Interviewer: A tryptophan on one of the target's strands lies beneath the binder's first helix. What are the two proteins?

Designer: The target is a DUF4878 domain-containing protein from Phycisphaerae, and its partner is a 63-residue minibinder. All structures and binding outcomes here are computed predictions, not measurements.

Interviewer: So we have the target: MNYRRHILAIVLAGLPLLGAGCEREVRVVKYNPFLGGLPGAESGMPVVRSLGEYNDPTAVPLDQLVQEKEPGKKTLVAKSGRHLMIHIYNTLKDNDKDLFVREVLSSLTKTECFEQTVDPGEAFDYLKAREEDIRALFDMMPAGEQTPGVLMQPVGKNVYRVQVSGLGTSDLAWTGFDMVMEKGNWKLRWFVK

And the starting binder: SRRKRILLFFRFLDHRAELASENIASGLDLDAYNNYSPDDFEDFLRSSDVDDDLADVERELAQ

Computed backbone of the complex, before any changes:
């Protein structure tokens, strides 16, 4: 018997409690990192809902991501990369350039635009023309940065890259995006190939 | 033309993101991605790195 089996057996030996503690390690068998090479993983097959529902303290209903304290003036809340992806997707889908520039695009990127005498609205037009490439990328990360196989790493001060890895990425025009935390919300720095 | 320059600028932003990847792999200064030099775009335009992007942009403008 290996060391880990003895530990589990000791924990289960508390079964006189039979209350909640024992029957409960359901997660141990099905969704547990204790999958150590078992063929029985088929019987504990991955459940799609574990990808679609995280115990994520930043999980926020969509209507709480969009705030309109003054009529006609929307403010976007992005506490995660997934929230930012929702805002990128929706502003492109709705063709809402003004909202995208004001609430989605980072000040770092807008400053670069202004330094080169480029209207930041041109960034929206550029991305809108490539909307299908962005959708293809986002389809690879249905849970945003929490998606298995998606990597998140620092690439600058307060700048993080969310990037897909593995097979099937060779057809993507962009494989990830960089986001920066600005005034409590994630903003789009740019995309990465 | 102005429109060509604008499209090349967004191609340059793709290039800047790739350079950040190289900086991380090399252990170089992460602050470079936050503190761009105003000359970096002009350097990109003069480099051979622009050749494929220029061809793509010219093809896009011809449509």
């Amino acid at each position: 018997m290996n060391y880990r089996r003895h530990i589990l057996a000791i924990v289960l030996a508390g079964l006189p409690l039979l209350g909640a503690g024992c029957e409960r390690e359901v997660r141990v068998v099905k969704y547990n990192p204790f999958l150590g090479g078992l063929p029985g993983a088929e019987s504990g097959m991955p459940v799609v809902r574990s990808l679609g529902e995280y115990n994520d303290p930043t999980a926020v209903p969509l209507d709480q991501l969009v705030q309109e304290k003054e009529p006609g003036k929307k403010t976007l809340v992005a506490k995660s990369g997934r929230h930012l992806m929702i805002h990128i997707y929706n502003t492109l889908k709705d063709n809402d350039k003004d909202l995208f520039v004001r609430e989605v695009l980072s000040s770092l990127t807008k400053t670069e635009c202004f330094e080169q005498t480029v209207d930041p609205g041109e960034a929206f037009d550029y991305l809108k023309a490539r909307e299908e490439d962005i959708r293809a990328l986002f389809d690879m990360m249905p849970a945003g940065e929490q998606t298995p196989g998606v990597l998140m790493q620092p690439v600058g001060k307060n700048v993080y890259r969310v990037q897909v890895s593995g097979l099937g990425t060779s057809d993507l025009a962009w494989t990830g995006f960089d986001m920066v935390m600005e005034k409590g919300n994630w903003k789009l720095r740019w995309f990465v190939k | 033309s102005r429109r060509k320059r604008i499209l090349l600028f967004f191609r340059f932003l793709d290039h800047r993101a790739e350079l950040a990847s190289e900086n991380i792999a090399s252990g170089l200064d992460l602050d470079a991605y936050n503190n761009y030099s105003p000359d970096d775009f002009e350097d990109f335009l003069r480099s051979s790195d622009v050749d494929d992007d220029l061809a793509d942009v010219e093809r896009e403008l011809a449509q």

How do they meet?

Designer: That tryptophan is W190, and residues numbered above 100 always belong to the target. The binder's first helix sets F10 and L13 against it, while a following loop lays Y33 across neighboring strands. Each design is compared with the parent sequence, the best one so far.

Interviewer: What happens with R5I/N34F/F41N/E60D?

Designer: It scores far below the parent sequence. The original residues hydrogen-bond to Q116 and the K157 backbone, pack against Q116, and form a salt bridge with R130. The mutant has no reliable placement, so the loss can't be traced to one contact.

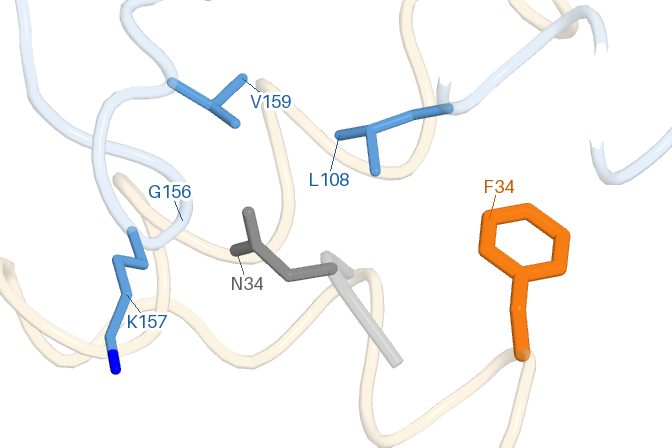
N34F is overlaid on the parent pose near L108, G156, K157 and V159, with the old side chain gray, the new one orange and target residues blue. Here and below, any dashes link polar atoms that lie close in one sampled model; a bond that most other predictions lack is treated as absent in the text.

Interviewer: And S21W/F41Q?

Designer: This also ranks far lower, with no dependable pose. Binder S21 hydrogen-bonds to R161, and tryptophan may be too bulky there, but the aromatic ring against Q116 goes at the same time.

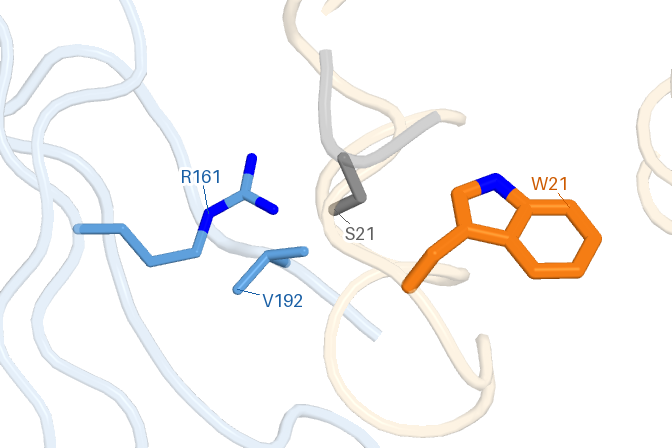
S21W is overlaid on the parent pose beside R161 and V192.

Interviewer: How does R2K/I24G/A32S/N35K fare?

Designer: It is a poorer predicted binder. Glycine gives up I24's packing on V155, while the other three positions have little contact either way. That hydrophobic loss may outweigh a new salt bridge from binder R3 to E122.

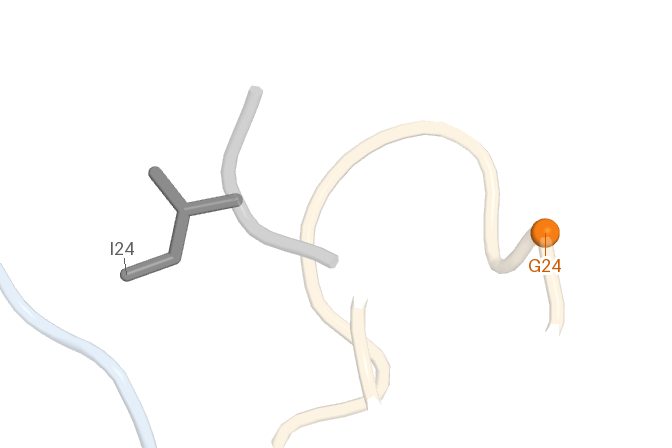
I24G is shown with the old binder overlaid on the new pose and no target residue close enough to draw.

Interviewer: What about L13E/A17E/E18R/E60V?

Designer: The design scores far lower. Binder E13 gains a salt bridge to R189, but puts a charge against W190 and near the like-charged E112, which probably costs more. V60 also drops the R130 salt bridge, and Y33 loses part of its hold on D178 and R189.

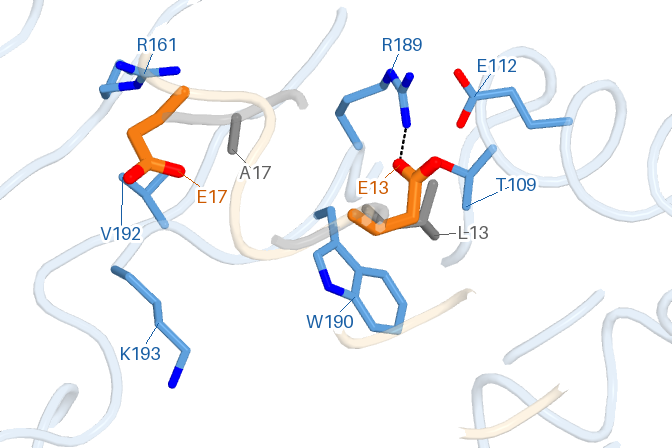
A17E and L13E are shown near E112, R161, R189, W190 and V192.

Interviewer: Where does S21N/D31E/Y33G/E60Q land?

Designer: Below the parent sequence. Binder Y33 packs on V155, V159, D178 and R189, hydrogen-bonding to the latter two, and glycine replaces none of that. This seems the likeliest cause, since N21 keeps its bond to R161, though salt bridges to R130 and K193 also disappear.

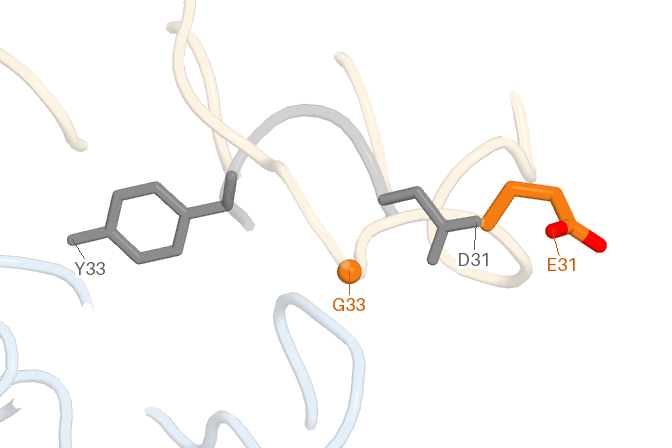
Y33G and D31E are shown with the old binder overlaid on the new pose and no target residue close enough to draw.

Interviewer: And L13F/R16I/I24F/L30G?

Designer: These mutations are predicted to destabilize the complex greatly. Both phenylalanines touch more of the target, F13 adding T109 and E112, and F24 adding P154 and G156. But I16 forfeits the E112 salt bridge and G30 leaves V155, and the added bulk apparently doesn't compensate.

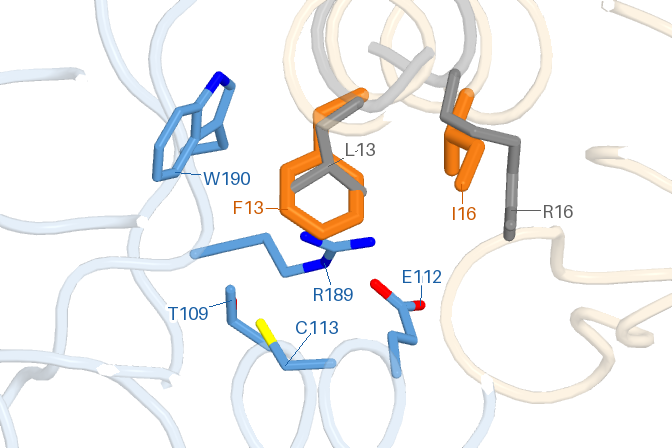
L13F and R16I are shown near T109, E112, C113, R189 and W190.

Interviewer: What does D14E/S21G/Y36S/D39E do?

Designer: It ranks higher and becomes the parent sequence. Binder E14, one carbon longer, keeps the K193 salt bridge and W174 hydrogen bond, packs on W174, and bonds to Y126 instead of W190. The backbone of F10 now bonds to W190. That network may explain the gain, since G21 and S36 shed contacts and E39 makes none, but no mutation is isolated.

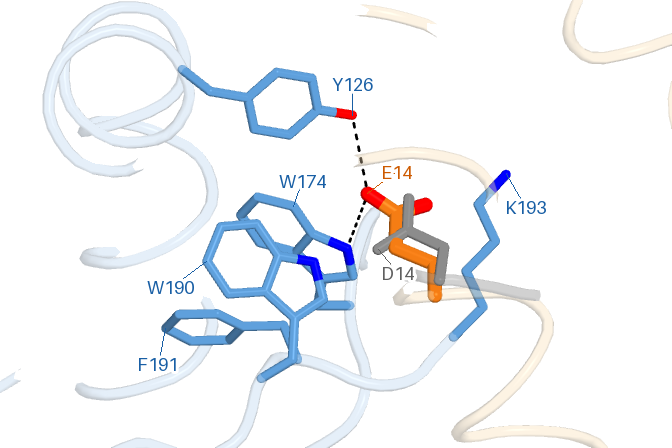
D14E is shown among Y126, W174, W190, F191 and K193.

Interviewer: How about E18K/I24L?

Designer: It scores about the same, so the parent sequence stays. Binder E18 only grazes R161 and V192, leaving little to lose, and L24 trades packing on V155 for packing on Q153.

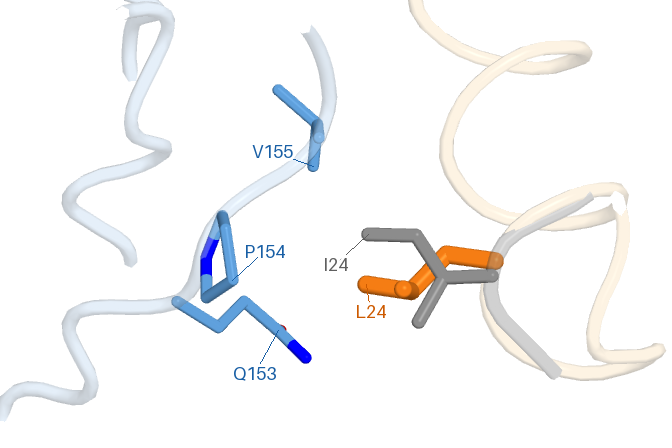
I24L is shown beside Q153, P154 and V155.

Interviewer: And F10W/L30H?

Designer: Again the ranking is essentially level, and neither is kept. Binder W10 retains the phenylalanine's contacts and adds C113, so the pocket seems to accept a larger aromatic ring. H30 loses leucine's packing on V155 and G156, which could mask a gain.

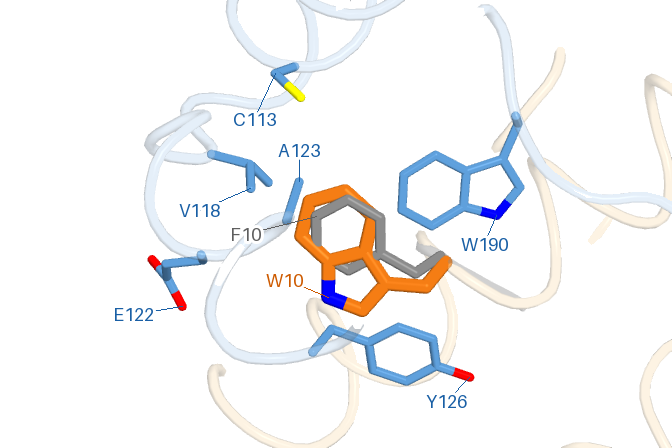
F10W is shown among C113, V118, E122, A123, Y126 and W190.

Interviewer: What comes of I24K/D31S?

Designer: This is a better predicted binder, and both mutations carry forward. Binder K24 packs on P154 rather than V155, and R16 adds packing on E112. Lysine's long chain may suit this edge of the site, but position 31 has no steady contact before or after, and the contacts don't clearly explain the gain.

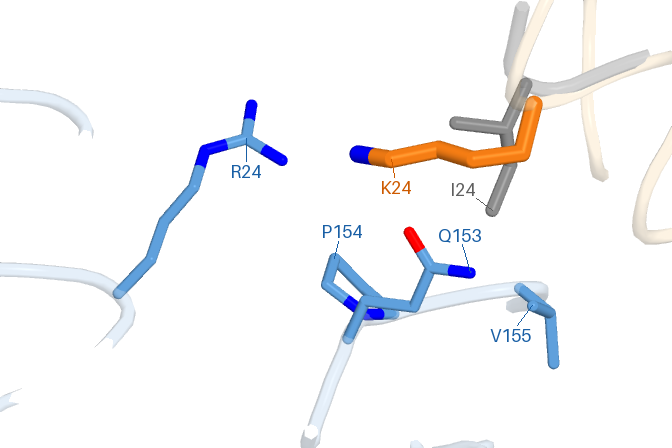
I24K is shown near the target's R24, Q153, P154 and V155.

Interviewer: And D29S/F44W?

Designer: It ranks alongside the parent sequence, which stays. Neither position engages the target in either form, though binder F10 picks up C113.

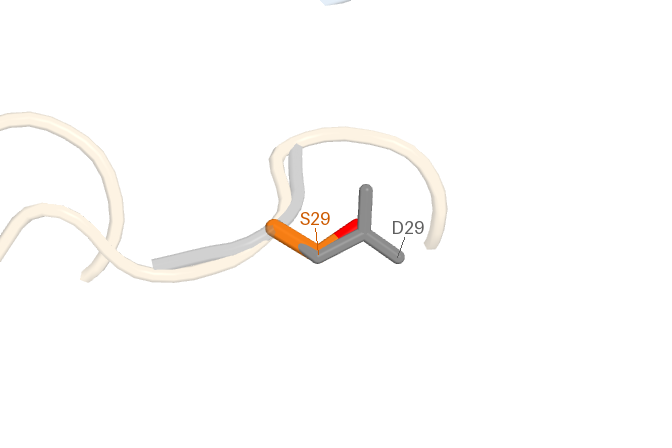
D29S is shown with no target residue close enough to draw.

Interviewer: What is the result of G21S/K24E?

Designer: It falls far below the parent sequence. Binder S21 restores the hydrogen bond to R161, but E24 only brushes P154, and R16 stops packing on E112. The charge reversal, the loss of glycine or both may be responsible, and the recovered bond doesn't rescue the design.

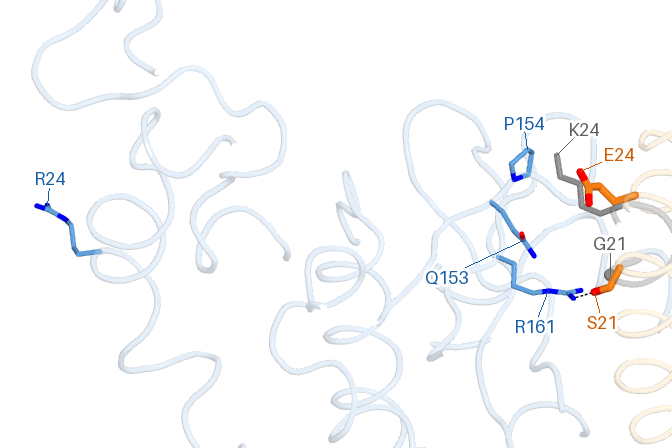
K24E and G21S are shown near the target's R24, Q153, P154 and R161.

Interviewer: How does F10L/L13M/F41L/D53N compare?

Designer: It is predicted to destabilize the complex. Binder L10 still touches E122, A123 and Y126 but loses V118 and W190, suggesting that leucine underfills the pocket. M13 and L41 keep their partners, although the hydrogen bond from P38's backbone to Q116 goes.

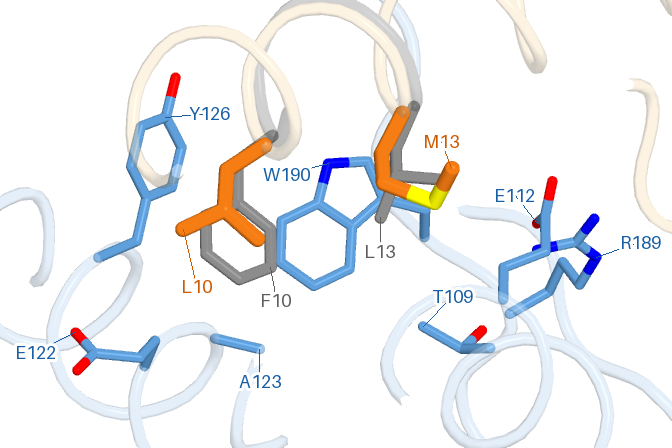
F10L and L13M are shown near E112, E122, A123, Y126 and W190.

Interviewer: And R2L/S36P/D43R/F44W?

Designer: This scores above the parent sequence and replaces it. Binder P36 keeps the packing on E112 without serine's hydrogen bond to E115, while P38 now packs on E115 and F10 on C113. L2 gives up a bond to the T117 backbone, and R43 and W44 have no steady target contact. Proline may stiffen the loop usefully, but that is an inference from a combined change.

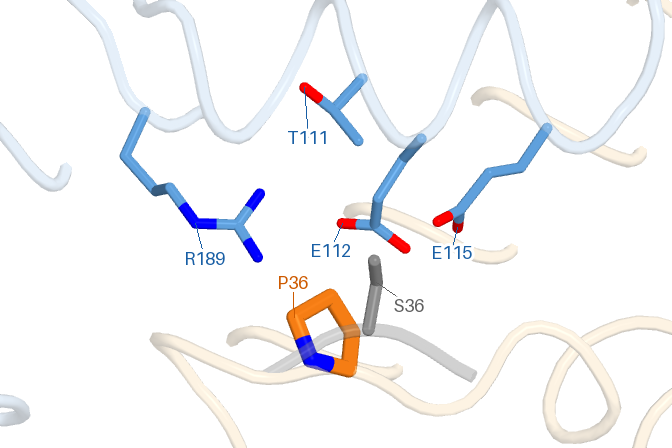
S36P is shown near T111, E112, E115 and R189.

Interviewer: What about L13A/E14K/A17I/E18R?

Designer: It is a far poorer predicted binder, and its pose is uncertain. Alanine offers W190 less surface than leucine, and lysine puts a positive charge where E14 pairs with K193. Isoleucine may also crowd the spot where A17 meets V192.

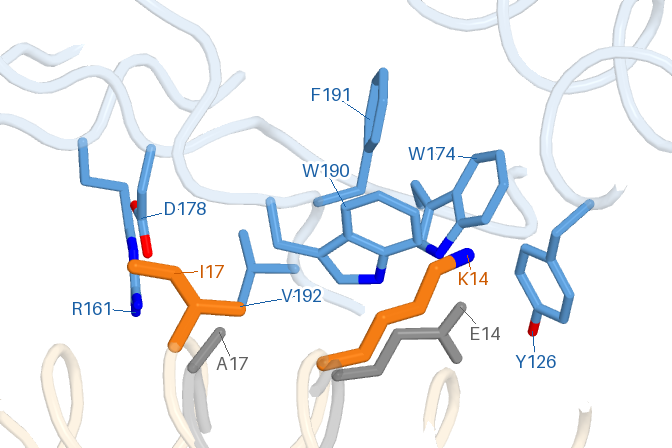
E14K and A17I are overlaid on the parent pose near Y126, R161, W174, W190 and V192.

Interviewer: And R5Y/L7I/F10R/R16I?

Designer: It ranks far lower, again without a trustworthy pose. Arginine in place of binder F10 would push a charge into a largely hydrophobic pocket, and isoleucine cannot pair with E112 as R16 does. Both are plausible causes, as is losing R5's hydrogen bond to Q116.

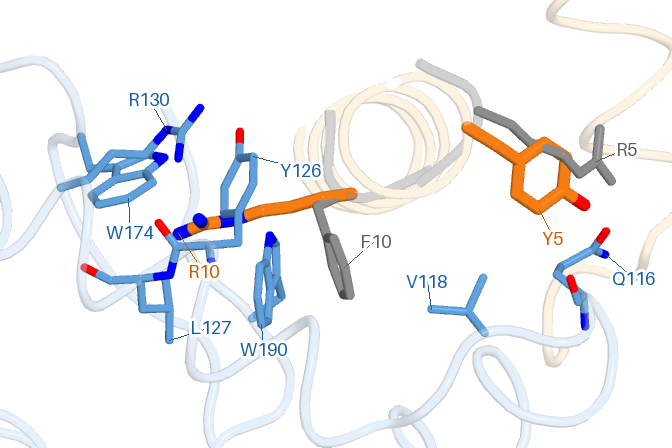
F10R and R5Y are overlaid on the parent pose near Q116, V118, Y126, R130 and W190.

Interviewer: What happens with G21D/F41S?

Designer: The pair is predicted to destabilize the complex severely. Binder D21 forms a salt bridge with R161, but the pose shifts, and S41 leaves Q116 to graze the target's L12 and L15. P38 also loses E115 and Q116, so F41 may help seat this part of the binder.

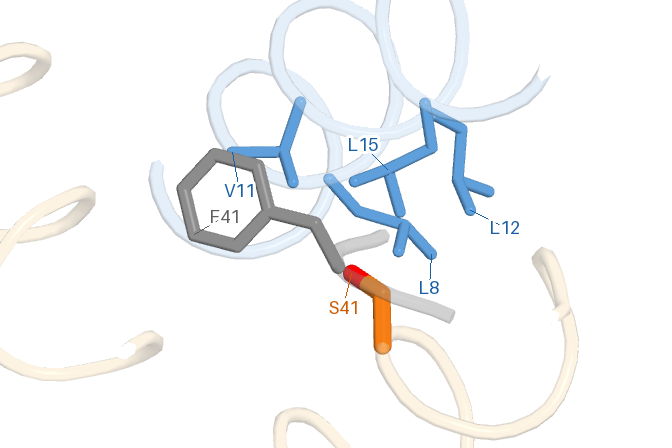
F41S is shown near the target's L8, V11, L12 and L15, with the old binder overlaid on the new pose.

Interviewer: And R16S/P38L/F41L/D53E?

Designer: It scores far below the parent sequence. Binder S16 loses both the packing and the salt bridge with E112, L38 loses the backbone bond to Q116, and F10 loses its backbone bond to W190. L41 and E53 keep their contacts, so the other two mutations are likelier culprits.

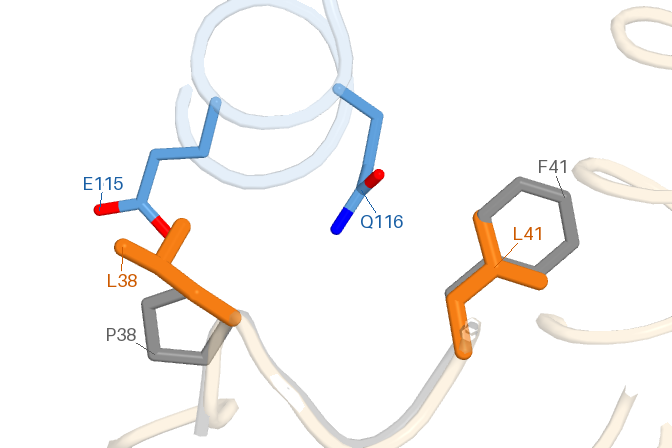
P38L and F41L are shown beside E115 and Q116.

Interviewer: Which design is best overall?

Designer: The one carrying R2L/D14E/S21G/I24K/D31S/Y36P/D39E/D43R/F44W. It ranks far higher than the start, with a confidently predicted interface.

Its sequence is: SLRKRILLFFRFLEHRAELAGENKASGLDLSAYNNPSPEDFERWLRSSDVDDDLADVERELAQ

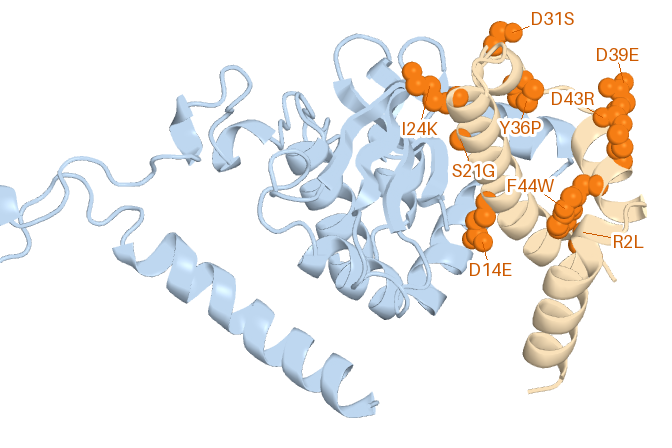
The final complex is shown with the target pale blue, the binder pale orange and side chains that differ from the start as orange spheres.

Interviewer: So what does this target want from a binder?

Designer: The predictions favor an aromatic ring at binder position 10, between V118, Y126 and W190, supported by hydrophobic I6, L7, F9 and L13. Around that core they favor glutamate at 14 for Y126, W174 and K193, arginine at 16 for E112, and small residues at 17 and 21 near R161. Further along, they favor K24 against P154, L30 and Y33 over V155, prolines at 36 and 38, and F41 against Q116.

They disfavor charges at 10 or 13, reversed charges at 14 or 24, and stripping the side chains from 16, 33 or 41. Most of this rests on combined mutations, so individual preferences are inferred, but gaining a hydrogen bond or salt bridge repeatedly fails to rescue designs that lose established contacts.